The target was a gamma-interferon-inducible lysosomal thiol reductase-like protein from Obtectomera, possibly a single domain of it: MVNFNFFQIFMLFCAGIHLSVGYVPQKHLLTVYYESKCPDSKKFVLEQLQPAIELLHRYVKLRLIPFGKSRSINYGDDGFECQHGPEECLGNIVQECALRHMRGHSDIQRVTYVVCEMASESGAHASLGCVKHAGLSVSDVEGCVLAGEGVALQLDSEYHTDKLKPKFIPTVTLDGVFNQDFQDAAMTDLIGTLCATLREAAPCARYYNNRAWEYIFYNST

The starting design was a 64-residue minibinder: MSELERAVRAAALELLRRRGITDVDDSEVESLSADDDTIRAFVLHASRKRAIRIRITREELRRQ

Structure prediction before any mutation:
């Protein structure tokens, strides 16, 4: 006995939708493990990550984890040790608190904020200028940083980073999976690396067509 | 530096000494906030590459 749901039939007919019912494209998850004062993290964020998210934000979801090779001491009660000094610890906490208040924002807005921080080291130098520029409540982010919430968020980031055990910072994963070939390619061509996986994404098709035309042009001369 | 900022720094460094962190000469105190009962700060300890959140009560501050 087959029963049709009148609501399902009504929604399809009244909405005028020709889409397949129940089909929703799934975004791949790109996770970036970085440090607020790491030169390699800065280079990657500015040169690779921002351009890739601007192009592919409709096909990729971004997760940003500012912790890297930092270490909590006594469950955070005695602070954190950070690879590039204590200012890196503060920068990591500031970025973590800011990103916590950006869960309702777009990935373009999140990466734009992190670009500001990585370019200026604002949070690492105890400034909330990038927080203000991102349109966030400076008092809410400052409250998170100075209260126990900022420490708790960093302990969470430590847990996720320790599960990965990255040998290099920055490190990227796709859909929670670390792959060394993906990592090596992403460091110098993140768009091309993502597009090799996202072949059906419209921006990737135009990207390959343009590069194919350039290759033919150069090789025909 | 204000009188309040000096008192906050002295209290913060004393709290660290009580935790066994006695090499505080190159430490800085950052990101201050205060209410009627508490002041919150970070101590940035250069040689240990460590940042430590601390909470100072007004009573502890008065004793400094």
């Amino acid at each position: 006995m087959v029963n049709f749901n009148f609501f399902q039939i009504f929604m399809l007919f009244c909405a005028g939708i020709h889409l397949s019912v129940g089909y929703v494209p799934q975004k791949h998850l790109l996770t970036v493990y970085y440090e607020s004062k790491c030169p390699d993290s800065k280079k990657f964020v500015l040169e690779q990550l921002q351009p890739a998210i601007e192009l592919l934000h409709r096909y990729v979801k971004l997760r940003l984890i500012p912790f890297g090779k930092s270490r909590s001491i006594n469950y955070g009660d005695d602070g954190f040790e950070c690879q590039h000094g204590p200012e890196e610890c503060l920068g990591n906490i500031v970025q973590e608190c800011a990103l916590r208040h950006m869960r309702g924002h777009s990935d373009i807005q999140r990466v734009t904020y992190v670009v500001c921080e990585m370019a200026s080291e604002s949070g690492a130098h105890a400034s909330l200028g990038c927080v203000k520029h991102a349109g966030l409540s400076v008092s809410d982010v400052e409250g998170c940083v100075l209260a126990g919430e900022g420490v708790a968020l960093q302990l969470d980031s430590e847990y996720h980073t320790d599960k990965l055990k990255p040998k290099f910072i920055p490190t990227v994963t796709l859909d929670g999976v670390f792959n060394q070939d993906f990592q090596d390619a992403a460091m110098t061509d993140l768009i091309g690396t993502l597009c090799a996986t996202l072949r059906e994404a419209a921006p990737c098709a135009r990207y390959y067509n343009n590069r194919a035309w350039e290759y033919i042009f150069y090789n025909s001369t | 530096m204000s009188e309040l900022e000096r008192a906050v720094r002295a209290a913060a460094l004393e709290l660290l000494r009580r935790r066994g962190i006695t090499d505080v000469d190159d430490s800085e105190v950052e990101s201050l906030s205060a209410d009627d009962d508490t002041i919150r700060a970070f101590v940035l300890h250069a040689s240990r590459k460590r940042a430590i959140r601390i909470r100072i009560t007004r009573e502890e501050l008065r004793r400094q």

The site comprised a strand edge around target Phe80 and Cys82, flanked by acidic Asp78 and Glu81, and a helical surface bearing Pro86, Cys89, Leu90, Ile93, Val145 and Leu146. The binder's third strand paired with that edge, its second strand faced the helices, and Arg19, from its first helix, reached target Asp78. All structures and binding changes here were computed, not measured in the lab.

The first mutation, S33R, replaced a binder loop serine that only grazed target Leu146. The variant was predicted to bind more strongly than the start and became the incumbent. Arg33 lay against target Glu142 and Leu146, although binder Arg50 lost its salt bridge to target Glu81 and Ile52 left target Gly79. Arginine probably suited the spot because its long stem can cover a leucine while its charge approaches a glutamate.

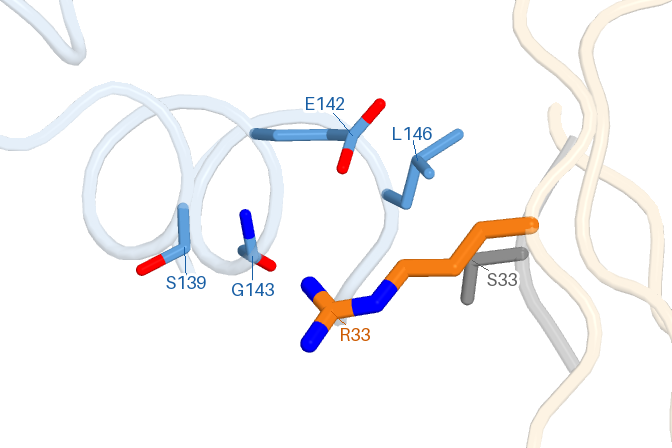
S33R near target Glu142 and Leu146, with the old side chain gray, the new one orange and target residues blue. These views use one predicted model apiece and draw its polar contacts as dashes; the text goes by what most predictions agree on, which may be fewer bonds.

A46Q lengthened a loop alanine that brushed target Pro86. Its computed effect on binding was neutral, and the incumbent stayed. Gln46 rested on Pro86 and hydrogen-bonded to target Glu87, but at an exposed loop such a bond may do little more than replace one to water.

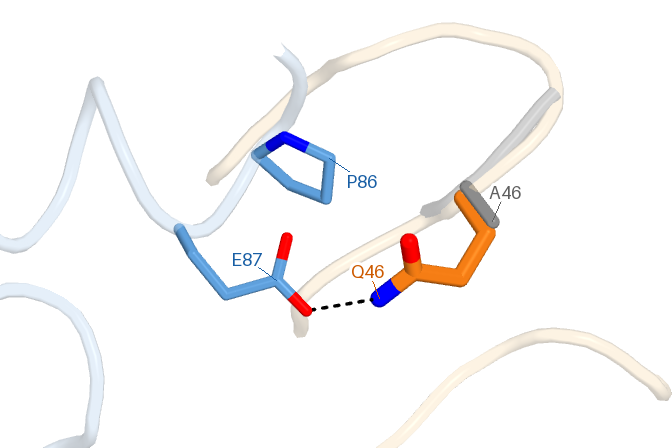
A46Q beside target Pro86 and Glu87.

A51G removed a third-strand methyl group that sat against target Pro86 and Cys89, at a residue whose backbone paired with target Phe80. With this change, binding was expected to fall sharply, and no reliable complex emerged. In this background, the lost packing and glycine's flexibility may have loosened the strand pairing.

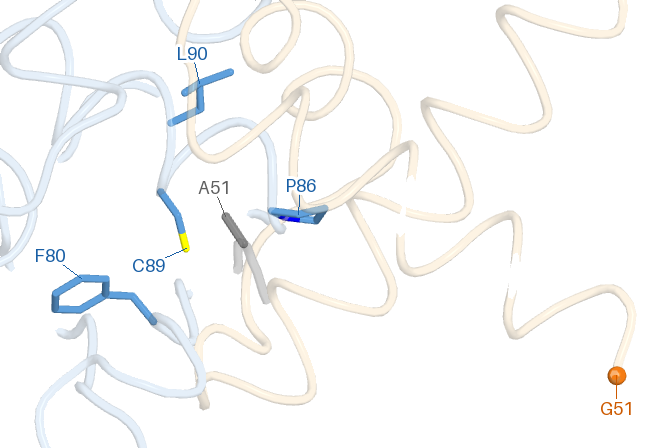
A51G, laid onto the incumbent's pose, with target Phe80, Pro86 and Cys89.

F42V shrank the second-strand ring that covered target Leu90, Ile93, Val145 and Leu146. Taken on its own, it appeared to disfavor binding strongly in the model. Val42 kept only a glancing contact with Leu146, presumably being too short to fill the hydrophobic patch between the helices.

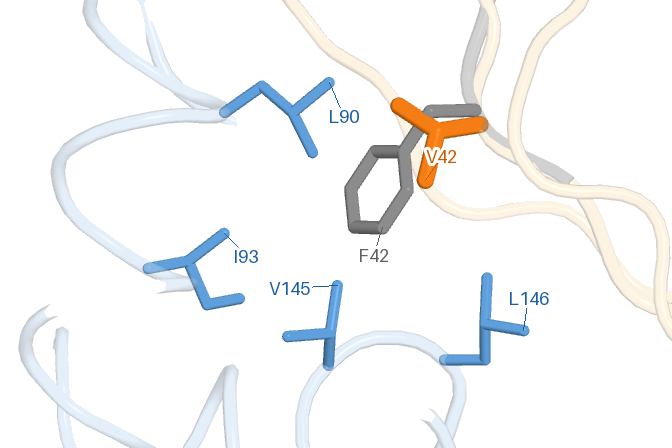
F42V facing target Leu90, Ile93, Val145 and Leu146.

E30L, A46I, R50E and R53F came together. On the target, binder Glu30 had touched Ala126, Ala46 had skimmed Pro86, Arg50 had lain on Ile73 and Phe80, and Arg53 had covered Leu146 and Ala147 while hydrogen-bonding to the Leu146 backbone. Predicted binding went down steeply, with no credible docking. Glu50 near the acidic strand and the loss of Arg53's hydrogen bond were both plausible causes, but could not be separated.

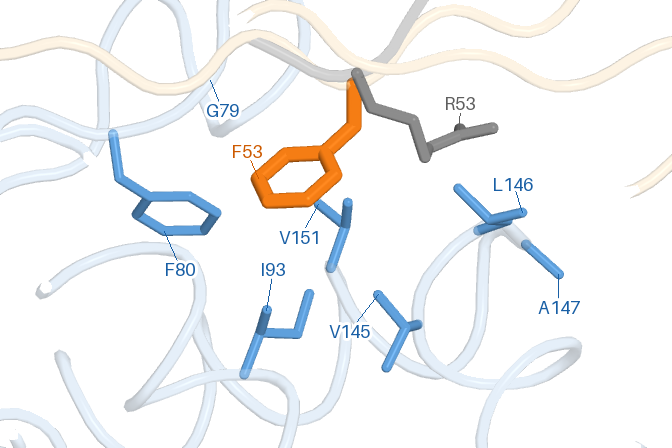
R53F near target Val145, Leu146 and Ala147.

The next variant combined R33F, A41L, F42I and I52H. Arg33 had contacted target Glu142 and Leu146, Ala41 had just reached Leu146, Phe42 had filled the hydrophobic patch, and Ile52 had leaned on target Asp78. What the set did was reduce predicted binding, and it was dropped. Phe33 kept only Leu146, Leu41 made no lasting contact, Ile42 skimmed Leu90 and Val145, and His52 scarcely met Asp78. Thinner packing overall probably outweighed the restored salt bridge between binder Arg50 and target Glu81.

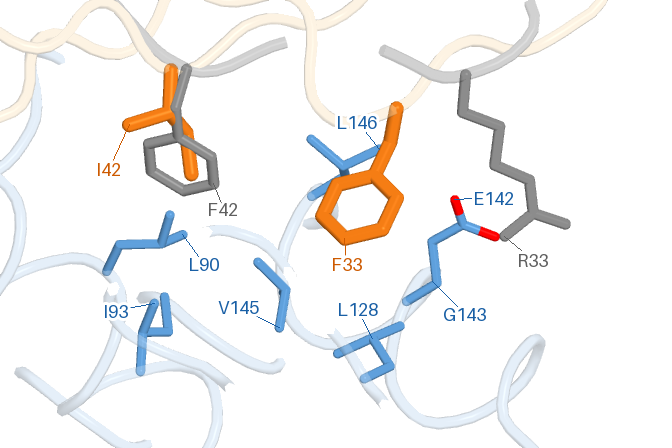
F42I and R33F with target Leu90, Ile93, Glu142, Val145 and Leu146.

E30A, S31A, K49Y and A51E altered the contact with target Ala126, a loop serine with no steady partner, and the residues paired with target Cys82 and Phe80. Lys49 had also touched target Gly85 and hydrogen-bonded to the Gln83 backbone. This variant was predicted to bind far more weakly than the incumbent and found no dependable pose. A glutamate in the tight space by target Pro86 and Cys89 was a likely problem, though not tested alone.

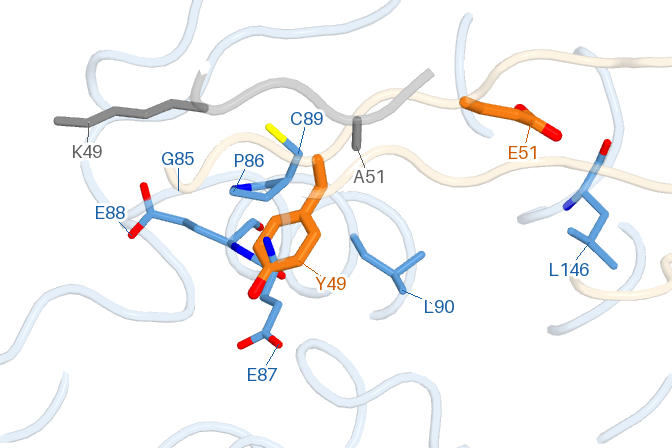
K49Y and A51E, laid onto the incumbent's pose, near target Gly85, Pro86 and Cys89.

R33K, A46G, A51L and R53G changed both arginines flanking target Leu146 and both alanines beside target Pro86. The computed effect was strongly unfavorable, leaving the binder without a convincing placement. Leu51 may have crowded the paired strands, while Gly53 had no side chain to offer Leu146; neither could be singled out.

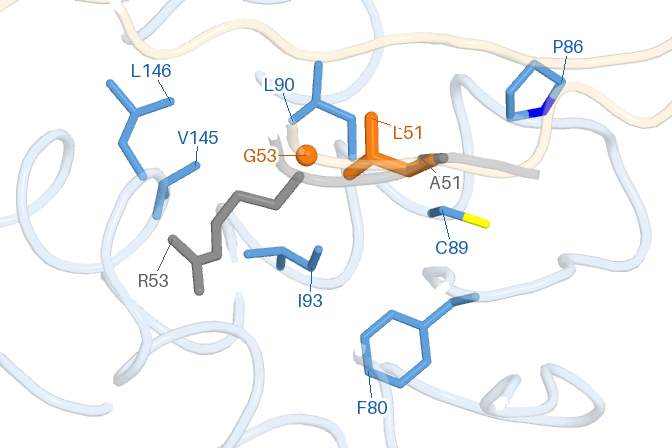
A51L and R53G, laid onto the incumbent's pose, near target Pro86, Cys89 and Leu146.

L44V shortened the second-strand leucine resting on target Pro86. With valine there, binding was expected to decrease greatly, and the model could not settle on a complex. Valine suits strands well, so the likelier trouble was too little reach to cover the proline ring.

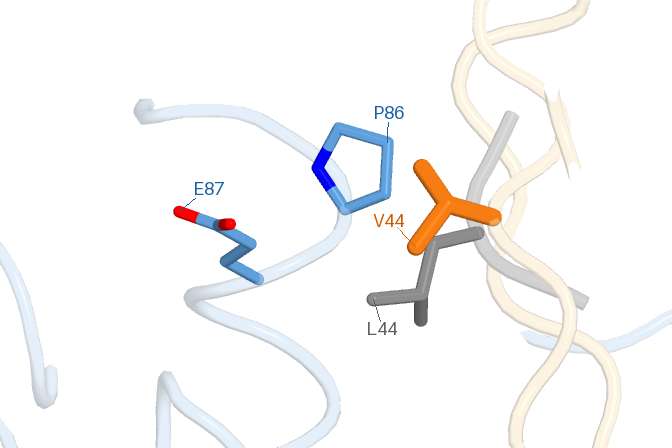
L44V opposite target Pro86 and Glu87.

R40K, F42Q, K49A and R50Q replaced, in order, the binder's contacts with target Leu146, the hydrophobic patch, the Cys82 to Gly85 stretch, and Ile73 and Phe80. Taken together, they appeared to disfavor binding heavily, with no trustworthy pose predicted. Polar Gln42 on a greasy surface was an obvious suspect, but the others may have contributed.

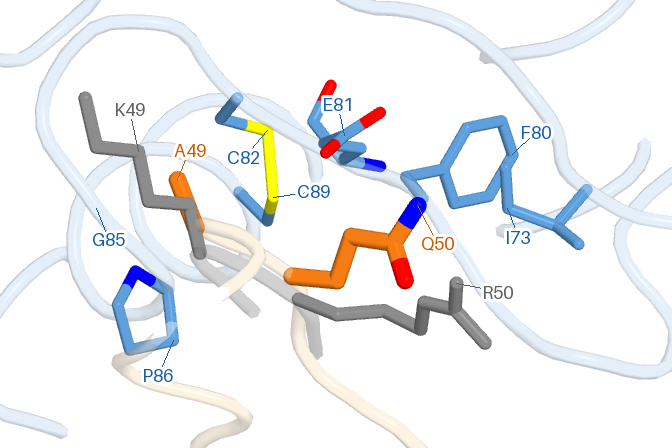
R50Q and K49A, laid onto the incumbent's pose, by target Ile73, Phe80, Cys82 and Gly85.

L44K put a long, charged side chain in place of the leucine on target Pro86. Modelled binding dropped a long way, and the docking became uncertain. Nearby target Glu87 evidently offered no rescue. With the valine result, this suggested that the position needed leucine's branched hydrophobic bulk at the right distance.

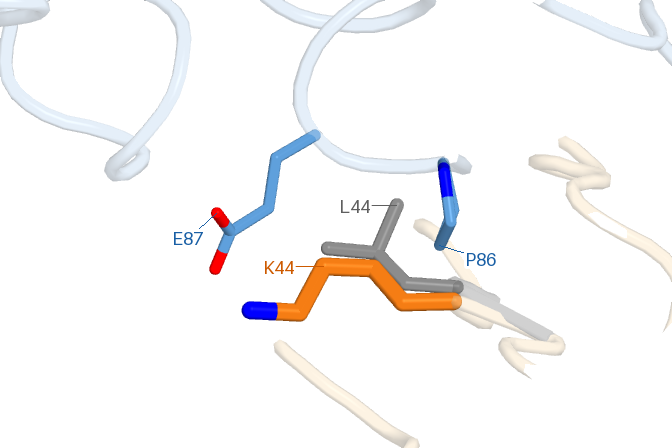
L44K next to target Pro86 and Glu87.

H45L changed the neighboring histidine, which lay at the margin of target Pro86. It essentially left predicted binding as it was and was not kept. Leu45 was equally peripheral, probably because adjacent strand residues point to opposite faces. Small contact gains by binder Arg50 and Ile52 brought no clear benefit.

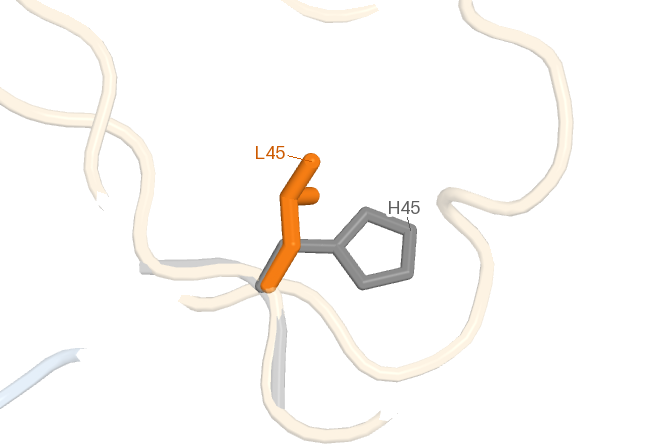
H45L, with no target residue close enough to be drawn.

R19K, E30K, F42H and R53V were made together. Arg19 had formed a salt bridge with target Asp78 and a hydrogen bond to the Asp77 backbone; the others had met Ala126, the hydrophobic patch, and Leu146 and Ala147. The variant was expected to bind much more weakly than the incumbent and had no well-defined pose. Histidine is smaller and more polar than phenylalanine, and valine lacks arginine's hydrogen-bond donors, so several losses may have compounded.

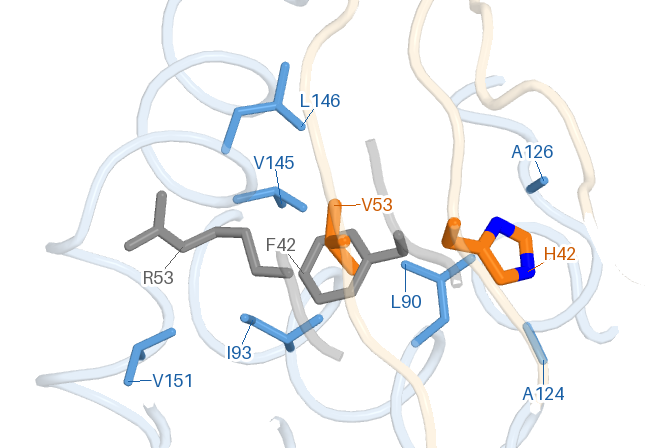
F42H and R53V near target Leu90, Ile93, Val145 and Leu146.

R53Y changed only the arginine that lay over target Leu146 and Ala147 and bonded to the backbone there. The computed effect on binding was severely unfavorable, and no firm complex remained. Backbone carbonyls at the end of a helix welcome a flexible, positive donor, which a rigid tyrosine probably could not imitate.

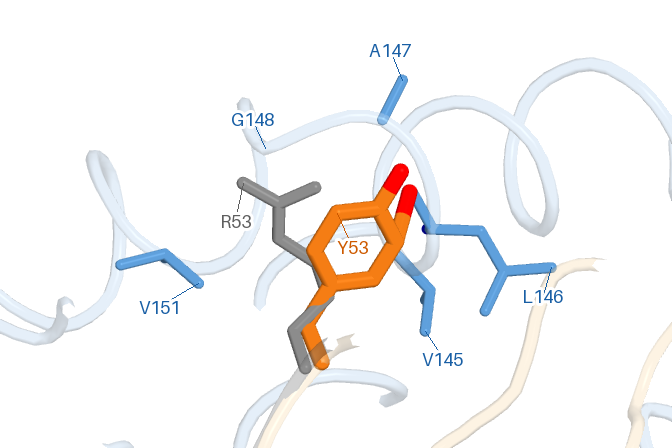
R53Y by target Leu146, Ala147 and Gly148.

R33E, R40H, A41V and K49F altered the residues around target Leu146 and the lysine paired with target Cys82. Once these were in place, binding was expected to decrease markedly, and the binder could not be placed reliably. Glu33 would have faced a like charge in target Glu142, though its share of the loss was unknown.

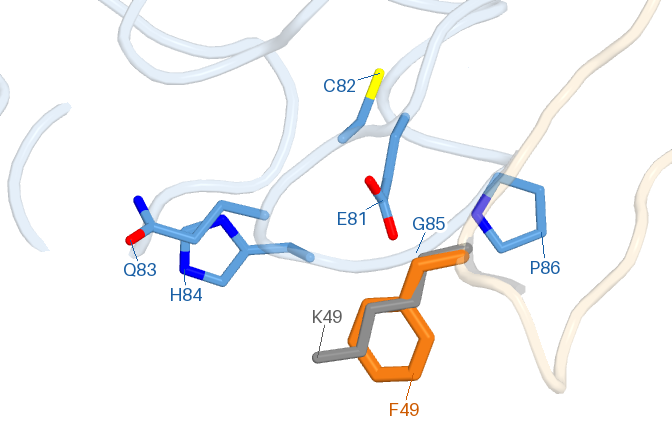
K49F beside target Cys82, Gln83 and Gly85.

H45I, A46Q, R50Q and A51G changed the residues skirting target Pro86, the arginine on target Ile73 and Phe80, and the alanine against target Pro86 and Cys89. As a set, they appeared to favor binding in the model, and this variant became the incumbent. Ile45 stayed peripheral, while Gln46 again met Pro86 and bonded to target Glu87. Gln50 kept Ile73 and bonded to the target Asp78 backbone, and Gly51 retained the pairing with Phe80. Binder Phe42 gained Cys89 and left Val145 and Leu146, perhaps moving toward the space the methyl had vacated.

Alone, A46Q had been neutral and A51G very damaging. The new glutamine hydrogen bonds may have steadied the strand enough to tolerate glycine, but no single mutation could take the credit.

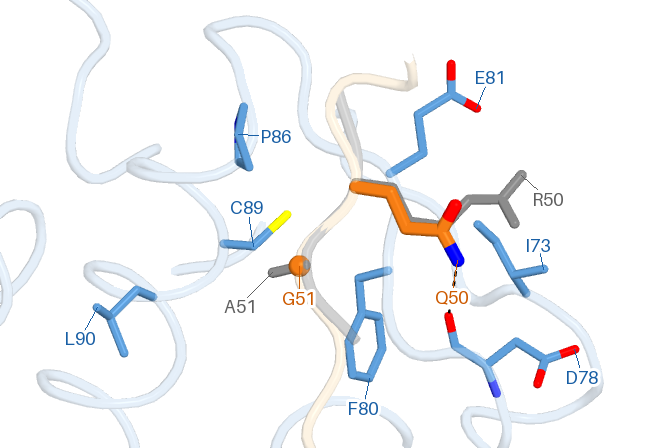
R50Q and A51G with target Ile73, Asp78, Phe80, Pro86 and Cys89.

V8T added a hydroxyl in the binder's first helix, at a valine with no steady target contact. Predicted binding fell far below the new incumbent's. Thr8 also stayed clear of the target, and binder Phe42 lost target Ile93. The contacts hardly explained so large a drop; disturbed packing within the binder was one possibility.

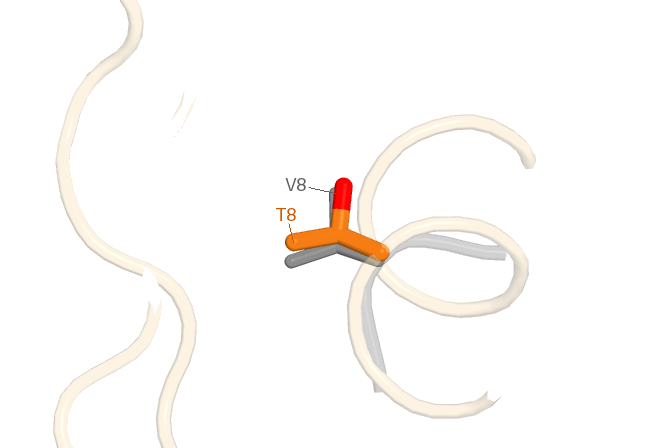
V8T, with the old binder laid onto the new pose and no target residue close enough to be drawn.

R19M, I21V, F42I and R53N came together. Arg19 had engaged target Asp77 and Asp78, Ile21 had touched Asp78, Phe42 had covered Cys89, Leu90 and Ile93, and Arg53 had held Leu146 and Ala147. What they did was reduce predicted binding drastically. Met19 and Val21 lost steady contact, Ile42 met only Leu146, and Asn53 instead bonded to the target Val145 backbone and touched Val151. Losing the Asp78 salt bridge along with the aromatic packing probably cost more than those new contacts returned.

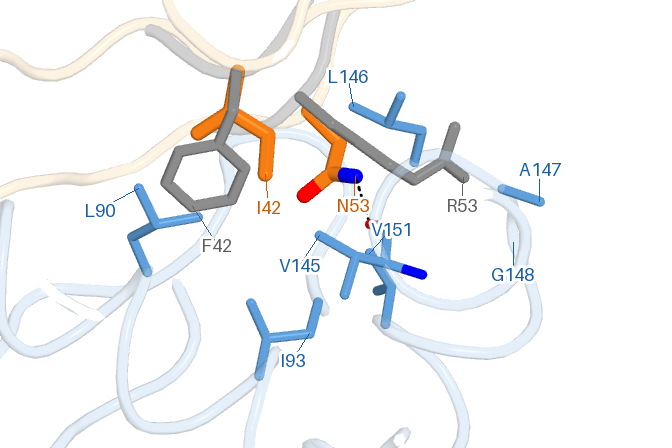
R53N and F42I near target Val145, Leu146 and Val151.

The best design overall carried S33R, H45I, A46Q, R50Q and A51G, and was predicted to bind better than the start through a confidently modelled interface: MSELERAVRAAALELLRRRGITDVDDSEVESLRADDDTIRAFVLIQSRKQGIRIRITREELRRQ

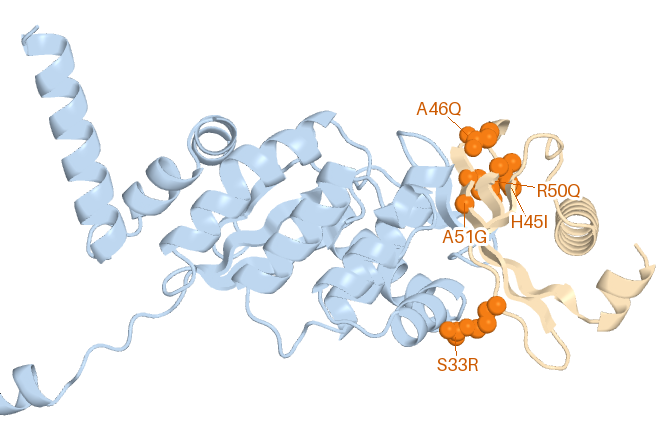
The final complex, with the target pale blue, the binder pale orange and the side chains that differ from the start as orange spheres.

For this target, the predictions favored a binder strand paired through positions 49 and 51 with target Cys82 and Phe80, backed by well-fitted hydrophobic side chains: phenylalanine at 42 over target Cys89, Leu90 and Ile93, and leucine at 44 over Pro86. Around that core they favored arginines. Binder Arg53 bonded to the backbone by target Leu146 and Ala147, and Arg33 finished in a salt bridge with target Glu142 and a hydrogen bond to the Ser139 backbone. Arg19 held target Asp78, although it was never changed alone.

Position 51 seemed to need a small residue, with glycine tolerated only alongside Ile45, Gln46 and Gln50, whereas positions 45 and 46 each accepted a substitution with little effect. The predictions argued against smaller or polar residues at 42, valine or lysine at 44, aromatics at 53, and threonine at 8 despite its lack of target contact. Less certainly, since they came only in combinations, they also disfavored bulk at 51 and acidic side chains facing the target's glutamates.